# A nanobody against a Nitriliruptor response regulator

The surface covered by this nanobody, on a response regulator transcription factor from Nitriliruptor, was a patchwork of helix ends and loops, with leucines and prolines in the middle, aspartates at one edge and an alanine-rich tail alongside.

Target sequence: MTRILIVEDDPHVAALVTGLLEFEGYEVVTAVDGLEGLFKVRNADVDAVVLDVMMPDIDGTRVLQQLLEEHDGSLPVPILVMTGSTLGARRCRELLGVRAVIDKPFDPEVLVERVREMLAAATDGPTS

Starting nanobody: EVQLVESGGGLVQAGGSLRLSCVASGIINSLFSAAWYRQPPGNERDWVATIKRRGIEYADSVKGRFTVSRDNAKNTLYLQMNSLEPEDTATYYCWDNFNKIWGQGTLVTVSS

In silico complex, binder last:
Amino acid sequence: MTRILIVEDDPHVAALVTGLLEFEGYEVVTAVDGLEGLFKVRNADVDAVVLDVMMPDIDGTRVLQQLLEEHDGSLPVPILVMTGSTLGARRCRELLGVRAVIDKPFDPEVLVERVREMLAAATDGPTS
Amino acid sequence: EVQLVESGGGLVQAGGSLRLSCVASGIINSLFSAAWYRQPPGNERDWVATIKRRGIEYADSVKGRFTVSRDNAKNTLYLQMNSLEPEDTATYYCWDNFNKIWGQGTLVTVSS
């Protein structure tokens, strides 16, 4: 069962994204802040992370920074970023790639497609 | 800018082994859903193996002889090829499914 962690402090956004991903057949776990997010990346056997980088107190950029430090400059799982900041989005695109950043407010179809692509088996992908 | 670079190809005698590498550069969010393909001389590109977060799948022709792995610390995908046969002669490519990028290929020649 594919398990996705959502790190999001806004309960309405978390519920929306949870509903979208559960409808697609994913198992969803949530974290309301960066500390809980880090704990669950380490302990909850997640396959991917959907991360809001604009959270109060411990923001998502610190989650990324901590994971990179723990993993010698790499990531343990793929990460998709949600952000409402154009400046923060640029930094994340440079680090994670343009396909890994979704602006808020987001198109639900785009979010679902990016998660699918992030986790899809390659035998389903390339035709050329 | 994201690039995939394969290496480790060469000439080997039948029964031998080679280990291919595919290194992703430019971004750190790569090679989590990835695959190896090969193109024999004069033929189409064939699927060899796929790695995703929770599984690895192999083409029947290589099962038991080839092993795929990923080194998270090096952002590198590997293909360990054992018991090589002349039919394994091909240019081998890696594919990153999320970033939609092919590598440039590395040639493996297996002699009798």

All structures and outcomes here were computed rather than measured, so every effect on binding is a prediction. Numbering is sequential along each chain and follows no antibody scheme. Every change was made to the binder, and each design was built on and compared with the best design so far.

## Arg54→Val

Bearing Arg54→Val, the binder was predicted to bind less strongly. This CDR2 arginine had formed salt bridges with target Asp45 and Asp47, which valine cannot do. That loss is the likely cause, although the variant could not be placed reliably.

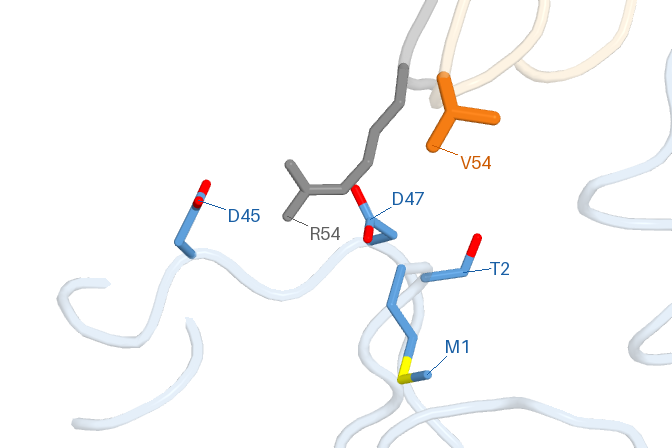
Arg54→Val near target Asp45 and Asp47, with the old side chain gray, the new one orange and target residues blue. Here and below, any dashes link polar atoms that lie close in one sampled model; some don't hold up in repeat predictions, and the text doesn't count them.

## Ile27→Glu

With Ile27→Glu, the binder was expected to bind far less tightly. In CDR1, Ile27 had rested on target Leu95, Leu96 and Gly97. No dependable pose emerged, but a carboxylate may sit poorly among the backbone carbonyls at this helix end.

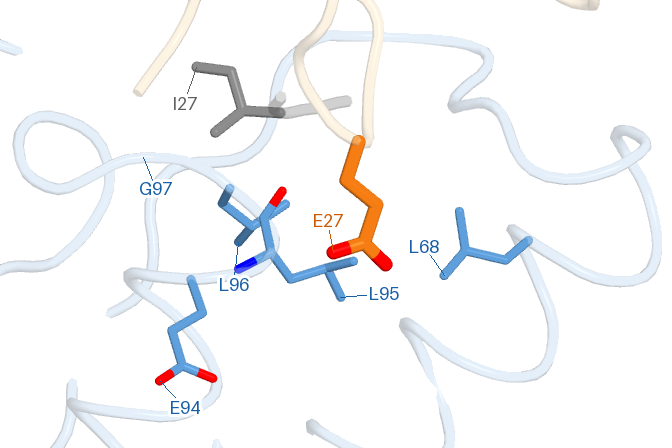
Ile27→Glu, overlaid on the earlier pose, beside target Leu95, Leu96 and Gly97.

## Phe32→Tyr/Phe98→Lys

Phe32→Tyr/Phe98→Lys sharply lowered predicted affinity. Phe32 in CDR1 had covered the target loop from Leu75 to Pro78, while Phe98 in CDR3 lay among target Arg99, Ala100, Arg114, Glu117 and Met118. Added polarity could have spoiled either contact, and the pose was too uncertain to say which.

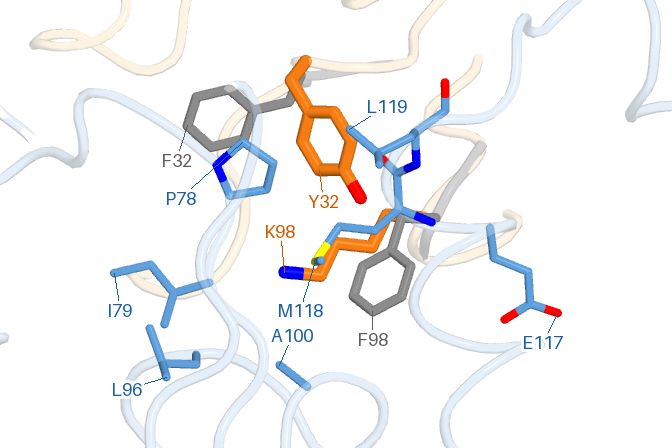
Phe32→Tyr/Phe98→Lys, overlaid on the earlier pose, near target Pro78, Ala100 and Met118.

## Arg54→Phe/Phe98→Ile

For Arg54→Phe/Phe98→Ile, predicted binding was far down. The pair removed the charge facing the target's aspartates and the ring against its Met118, leaving no trustworthy pose. The drop exceeded that for valine at position 54, which hints that Phe98 mattered without isolating it.

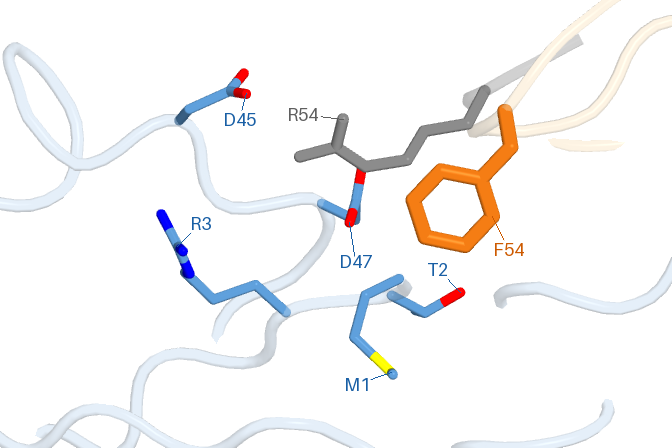
Arg54→Phe, overlaid on the earlier pose, near target Asp45 and Asp47.

## Arg54→Lys

Bearing Arg54→Lys, the binder had about the same predicted strength. Lysine kept the salt bridge to target Asp47 while giving up Asp45, so a positive charge seemed to be the main requirement. The starting design remained the best so far.

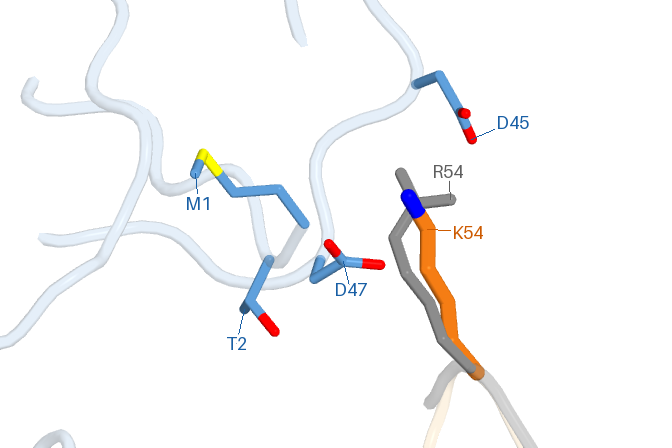
Arg54→Lys beside target Asp45 and Asp47.

## Ile27→Asn

With Ile27→Asn, the binder was expected to bind more tightly, and the change was carried forward. Asparagine stayed against target Leu96 and Gly97 but left Leu95. Elsewhere, the binder lost a salt bridge to target Asp45 and a hydrogen bond to Ser74, so the contacts do not explain the gain.

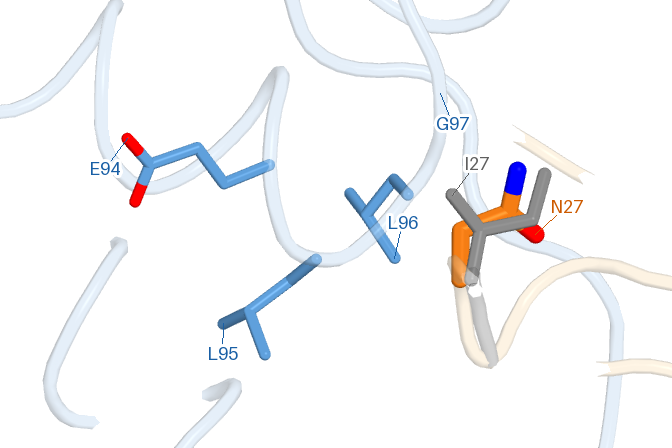
Ile27→Asn beside target Leu95, Leu96 and Gly97.

## Thr50→Leu/Arg53→Ser

Thr50→Leu/Arg53→Ser raised predicted affinity, and both CDR2 changes were kept. Leu50 touched target Ala121 and Thr123, where threonine had touched Ala121 and Ala122. Ser53 gave up arginine's bonds to target Val46 and Asp47 but paired backbone to backbone with Leu119. Binder Ser33 also gained contacts with target Glu117, Met118 and Ala121. The start of the tail may have fitted more closely, though neither change can be credited alone.

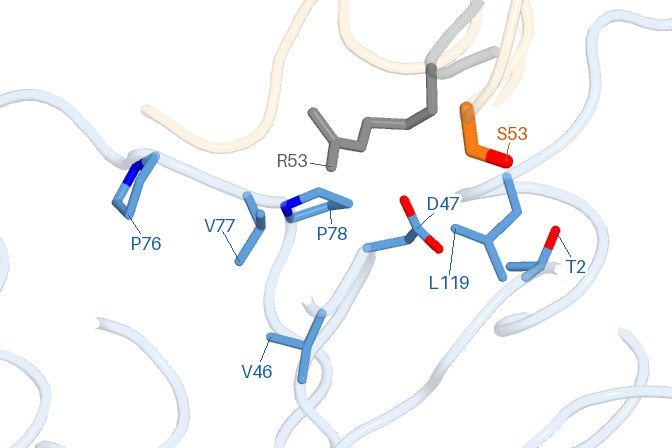
Arg53→Ser near target Val46, Asp47 and Leu119.

## Ser33→Ala

For Ser33→Ala, predicted binding was up, making this the best design so far. The CDR1 serine had hydrogen-bonded to the backbone of target Glu117, Ala120 and Ala121, whereas alanine nestled against Met118, Leu119 and Ala120. Burying a hydroxyl means stripping away its water, and perhaps those bonds had not repaid the cost.

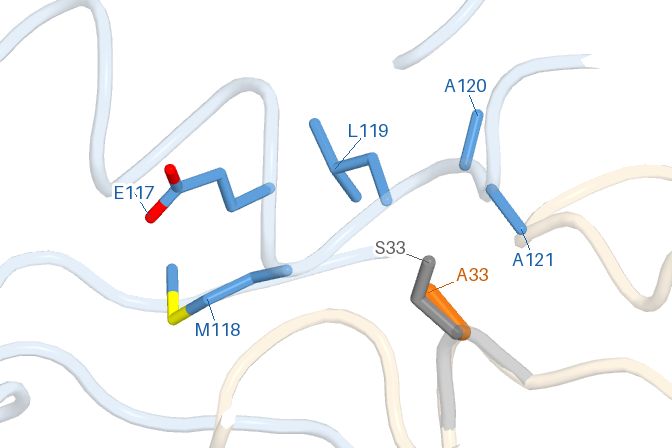
Ser33→Ala beside target Met118, Leu119 and Ala120.

## Asn27→Lys

Bearing Asn27→Lys, the binder was predicted to bind less strongly. Lysine added a hydrogen bond to the backbone of target Glu94, but neighboring binder Ile28 lost its backbone bond to target Leu95. A flexible side chain's bond was probably a poor exchange for main-chain pairing.

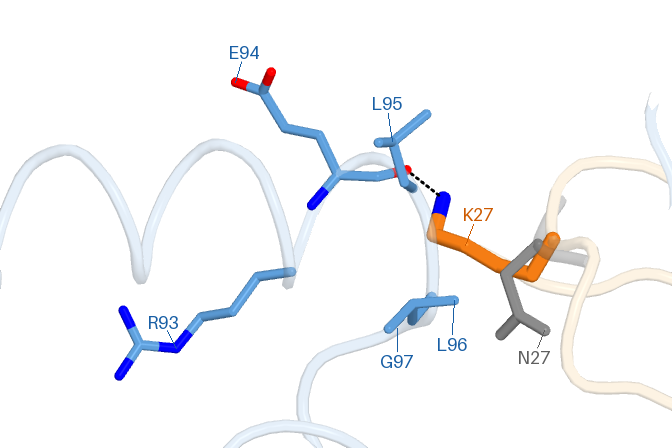
Asn27→Lys near target Glu94, Leu95 and Leu96.

## Ser53→Arg/Asn97→Asp

With Ser53→Arg/Asn97→Asp, the binder was expected to bind far less tightly. The restored arginine preserved the pairing with target Leu119. In CDR3, however, Asp97 lost asparagine's hydrogen bonds to the backbone of target Glu117 and Ala120, making it the likelier culprit, though this pair alone could not prove it.

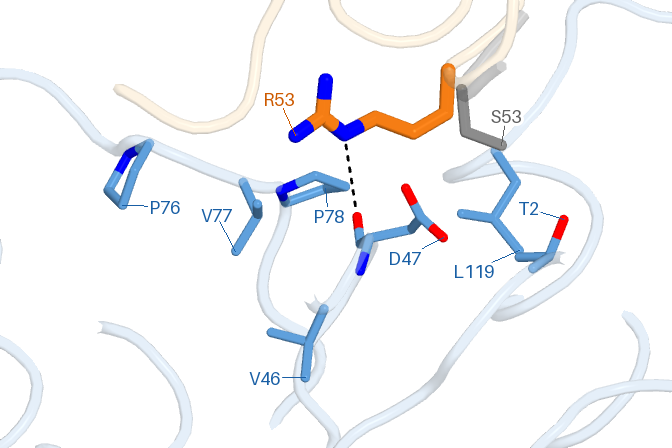
Ser53→Arg near target Asp47 and Leu119.

## Asn97→Asp

Asn97→Asp alone sharply lowered predicted affinity, so the damage did not require Arg53. The same hydrogen bonds vanished, and binder Lys100 again approached the like charge of target Arg99. Asparagine's amide can donate hydrogen bonds to backbone carbonyls, whereas aspartate presumably left an unpartnered charge facing them.

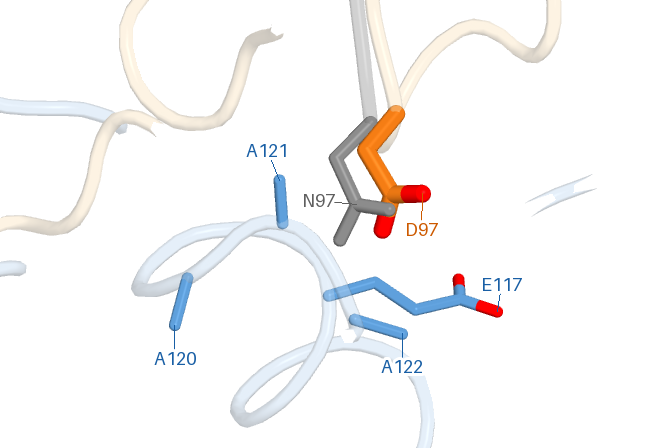
Asn97→Asp beside target Glu117, Ala120 and Ala121.

## Phe32→Ile

For Phe32→Ile, predicted binding was far down, and the binder found no convincing position. Isoleucine is hydrophobic too, so the target's Leu75 to Pro78 loop seemed to need more than that, probably a flat ring of the kind that lies well against prolines.

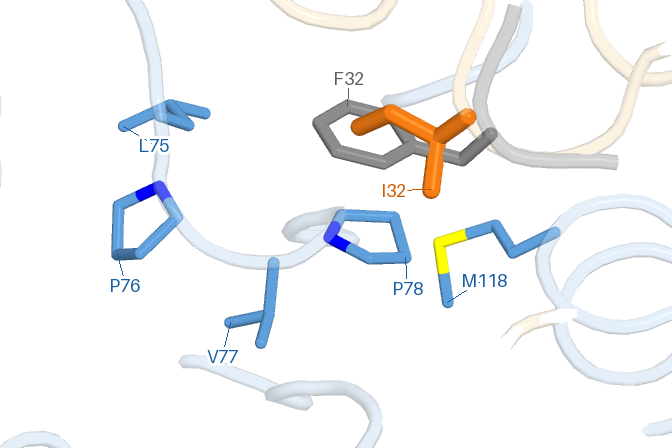
Phe32→Ile, overlaid on the earlier pose, against target Leu75 to Pro78.

## Ser53→Trp

Bearing Ser53→Trp, the binder was predicted to bind much less strongly. Tryptophan kept the backbone bond to target Leu119 but leaned on Thr2 instead of Asp47 and Leu119. Binder Arg54 lost its packing against target Met1 and Asp47, suggesting that the bulky ring disturbed its neighbor.

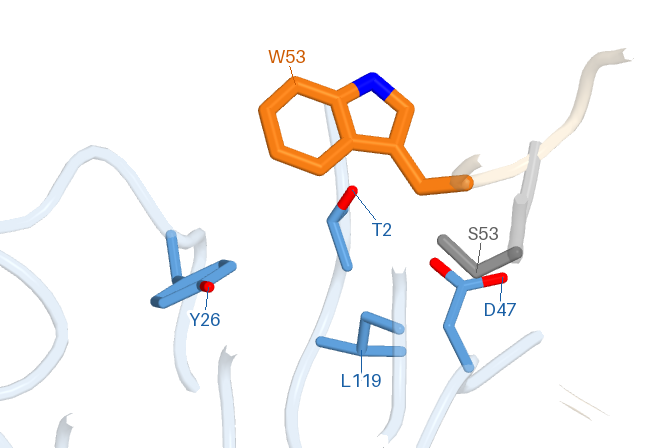
Ser53→Trp near target Thr2, Asp47 and Leu119.

## Asn97→Glu

With Asn97→Glu, the binder was expected to bind about as tightly, and asparagine was retained. Like aspartate, glutamate lost the hydrogen bonds to target Glu117 and Ala120, but it reached a salt bridge with target Arg116. One extra methylene apparently let the charge find a compensating partner.

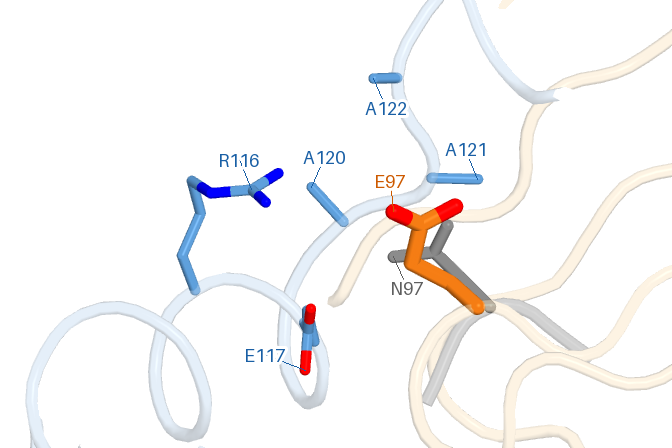
Asn97→Glu near target Arg116, Glu117 and Ala121.

## Ala33→Asn

Ala33→Asn greatly lowered predicted affinity. Asparagine hydrogen-bonded to the backbone of target Glu117 and Ala120 but lost alanine's packing against Leu119 and Ala120, and binder Ser53 no longer paired with target Leu119. As with serine, polar bonds here seemed worth less than a close fit.

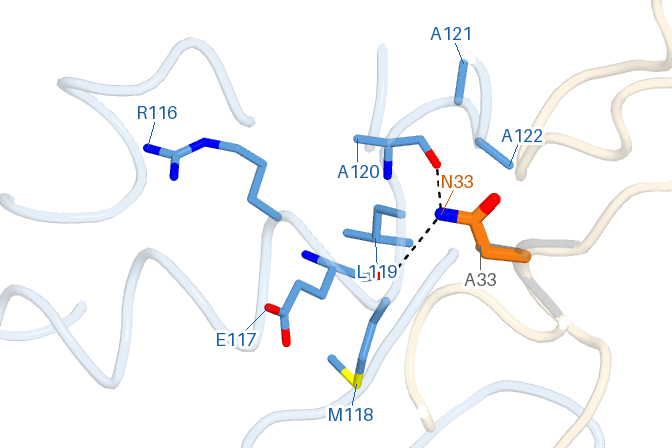
Ala33→Asn beside target Glu117 to Ala120.

## Phe32→Glu

For Phe32→Glu, predicted binding fell steeply. There was no reliable pose to inspect, but replacing the ring with a charge would plausibly leave the target's nonpolar Leu75 to Pro78 loop without a suitable partner.

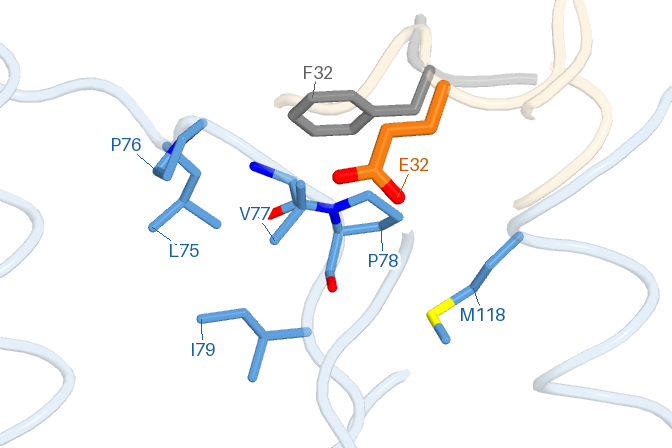
Phe32→Glu, overlaid on the earlier pose, against target Leu75 to Pro78.

## Asn29→Ser

Bearing Asn29→Ser, the binder was predicted to bind far less strongly. This CDR1 asparagine had bridged the backbones of target Ile79 and Leu96. Serine held only Leu96, and binder Ile28 lost its packing against target Leu95. Serine was probably too short to span both segments.

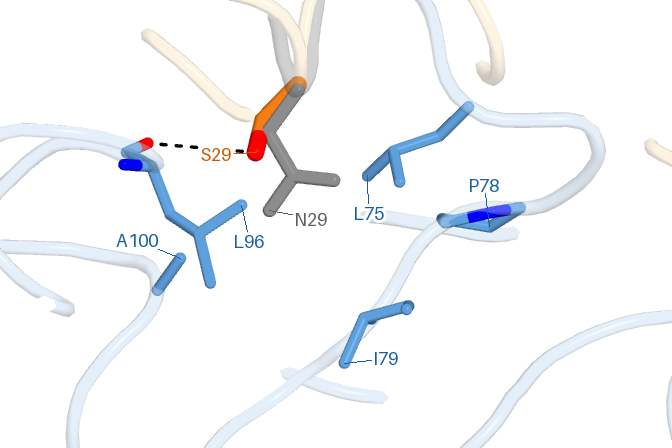
Asn29→Ser near target Ile79 and Leu96.

## Ile27→Asn/Ser33→Ala/Thr50→Leu/Arg53→Ser

The best design overall carried these four changes. It was predicted to bind far better than the starting nanobody, with a confidently modeled interface.

Final nanobody: EVQLVESGGGLVQAGGSLRLSCVASGNINSLFAAAWYRQPPGNERDWVALIKSRGIEYADSVKGRFTVSRDNAKNTLYLQMNSLEPEDTATYYCWDNFNKIWGQGTLVTVSS

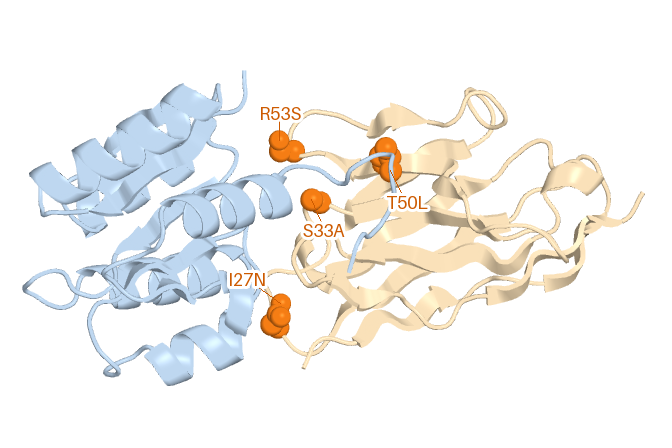
The final complex, with the target pale blue, the binder pale orange and side chains that differ from the start as orange spheres.

## What this target wants from a binder

The predictions favored a hydrophobic center, with binder Phe32 on the target's Leu75 to Pro78 loop. Binder Ile28 and Phe98 also packed broadly, although the first was never varied and the second only alongside other changes. Around that center, they favored binder Asn29 and Asn97 bonding to target backbone, with glutamate a comparable option at 97, and arginine or lysine at 54 facing target Asp47. Alanine did best at binder position 33 and neutral asparagine at 27, while Leu50 and Ser53 helped as a pair.

The predictions argued against losing the ring at binder position 32 or the positive charge at 54, shortening 29, or placing either charge at 27, a larger polar group at 33, tryptophan at 53 or aspartate at 97.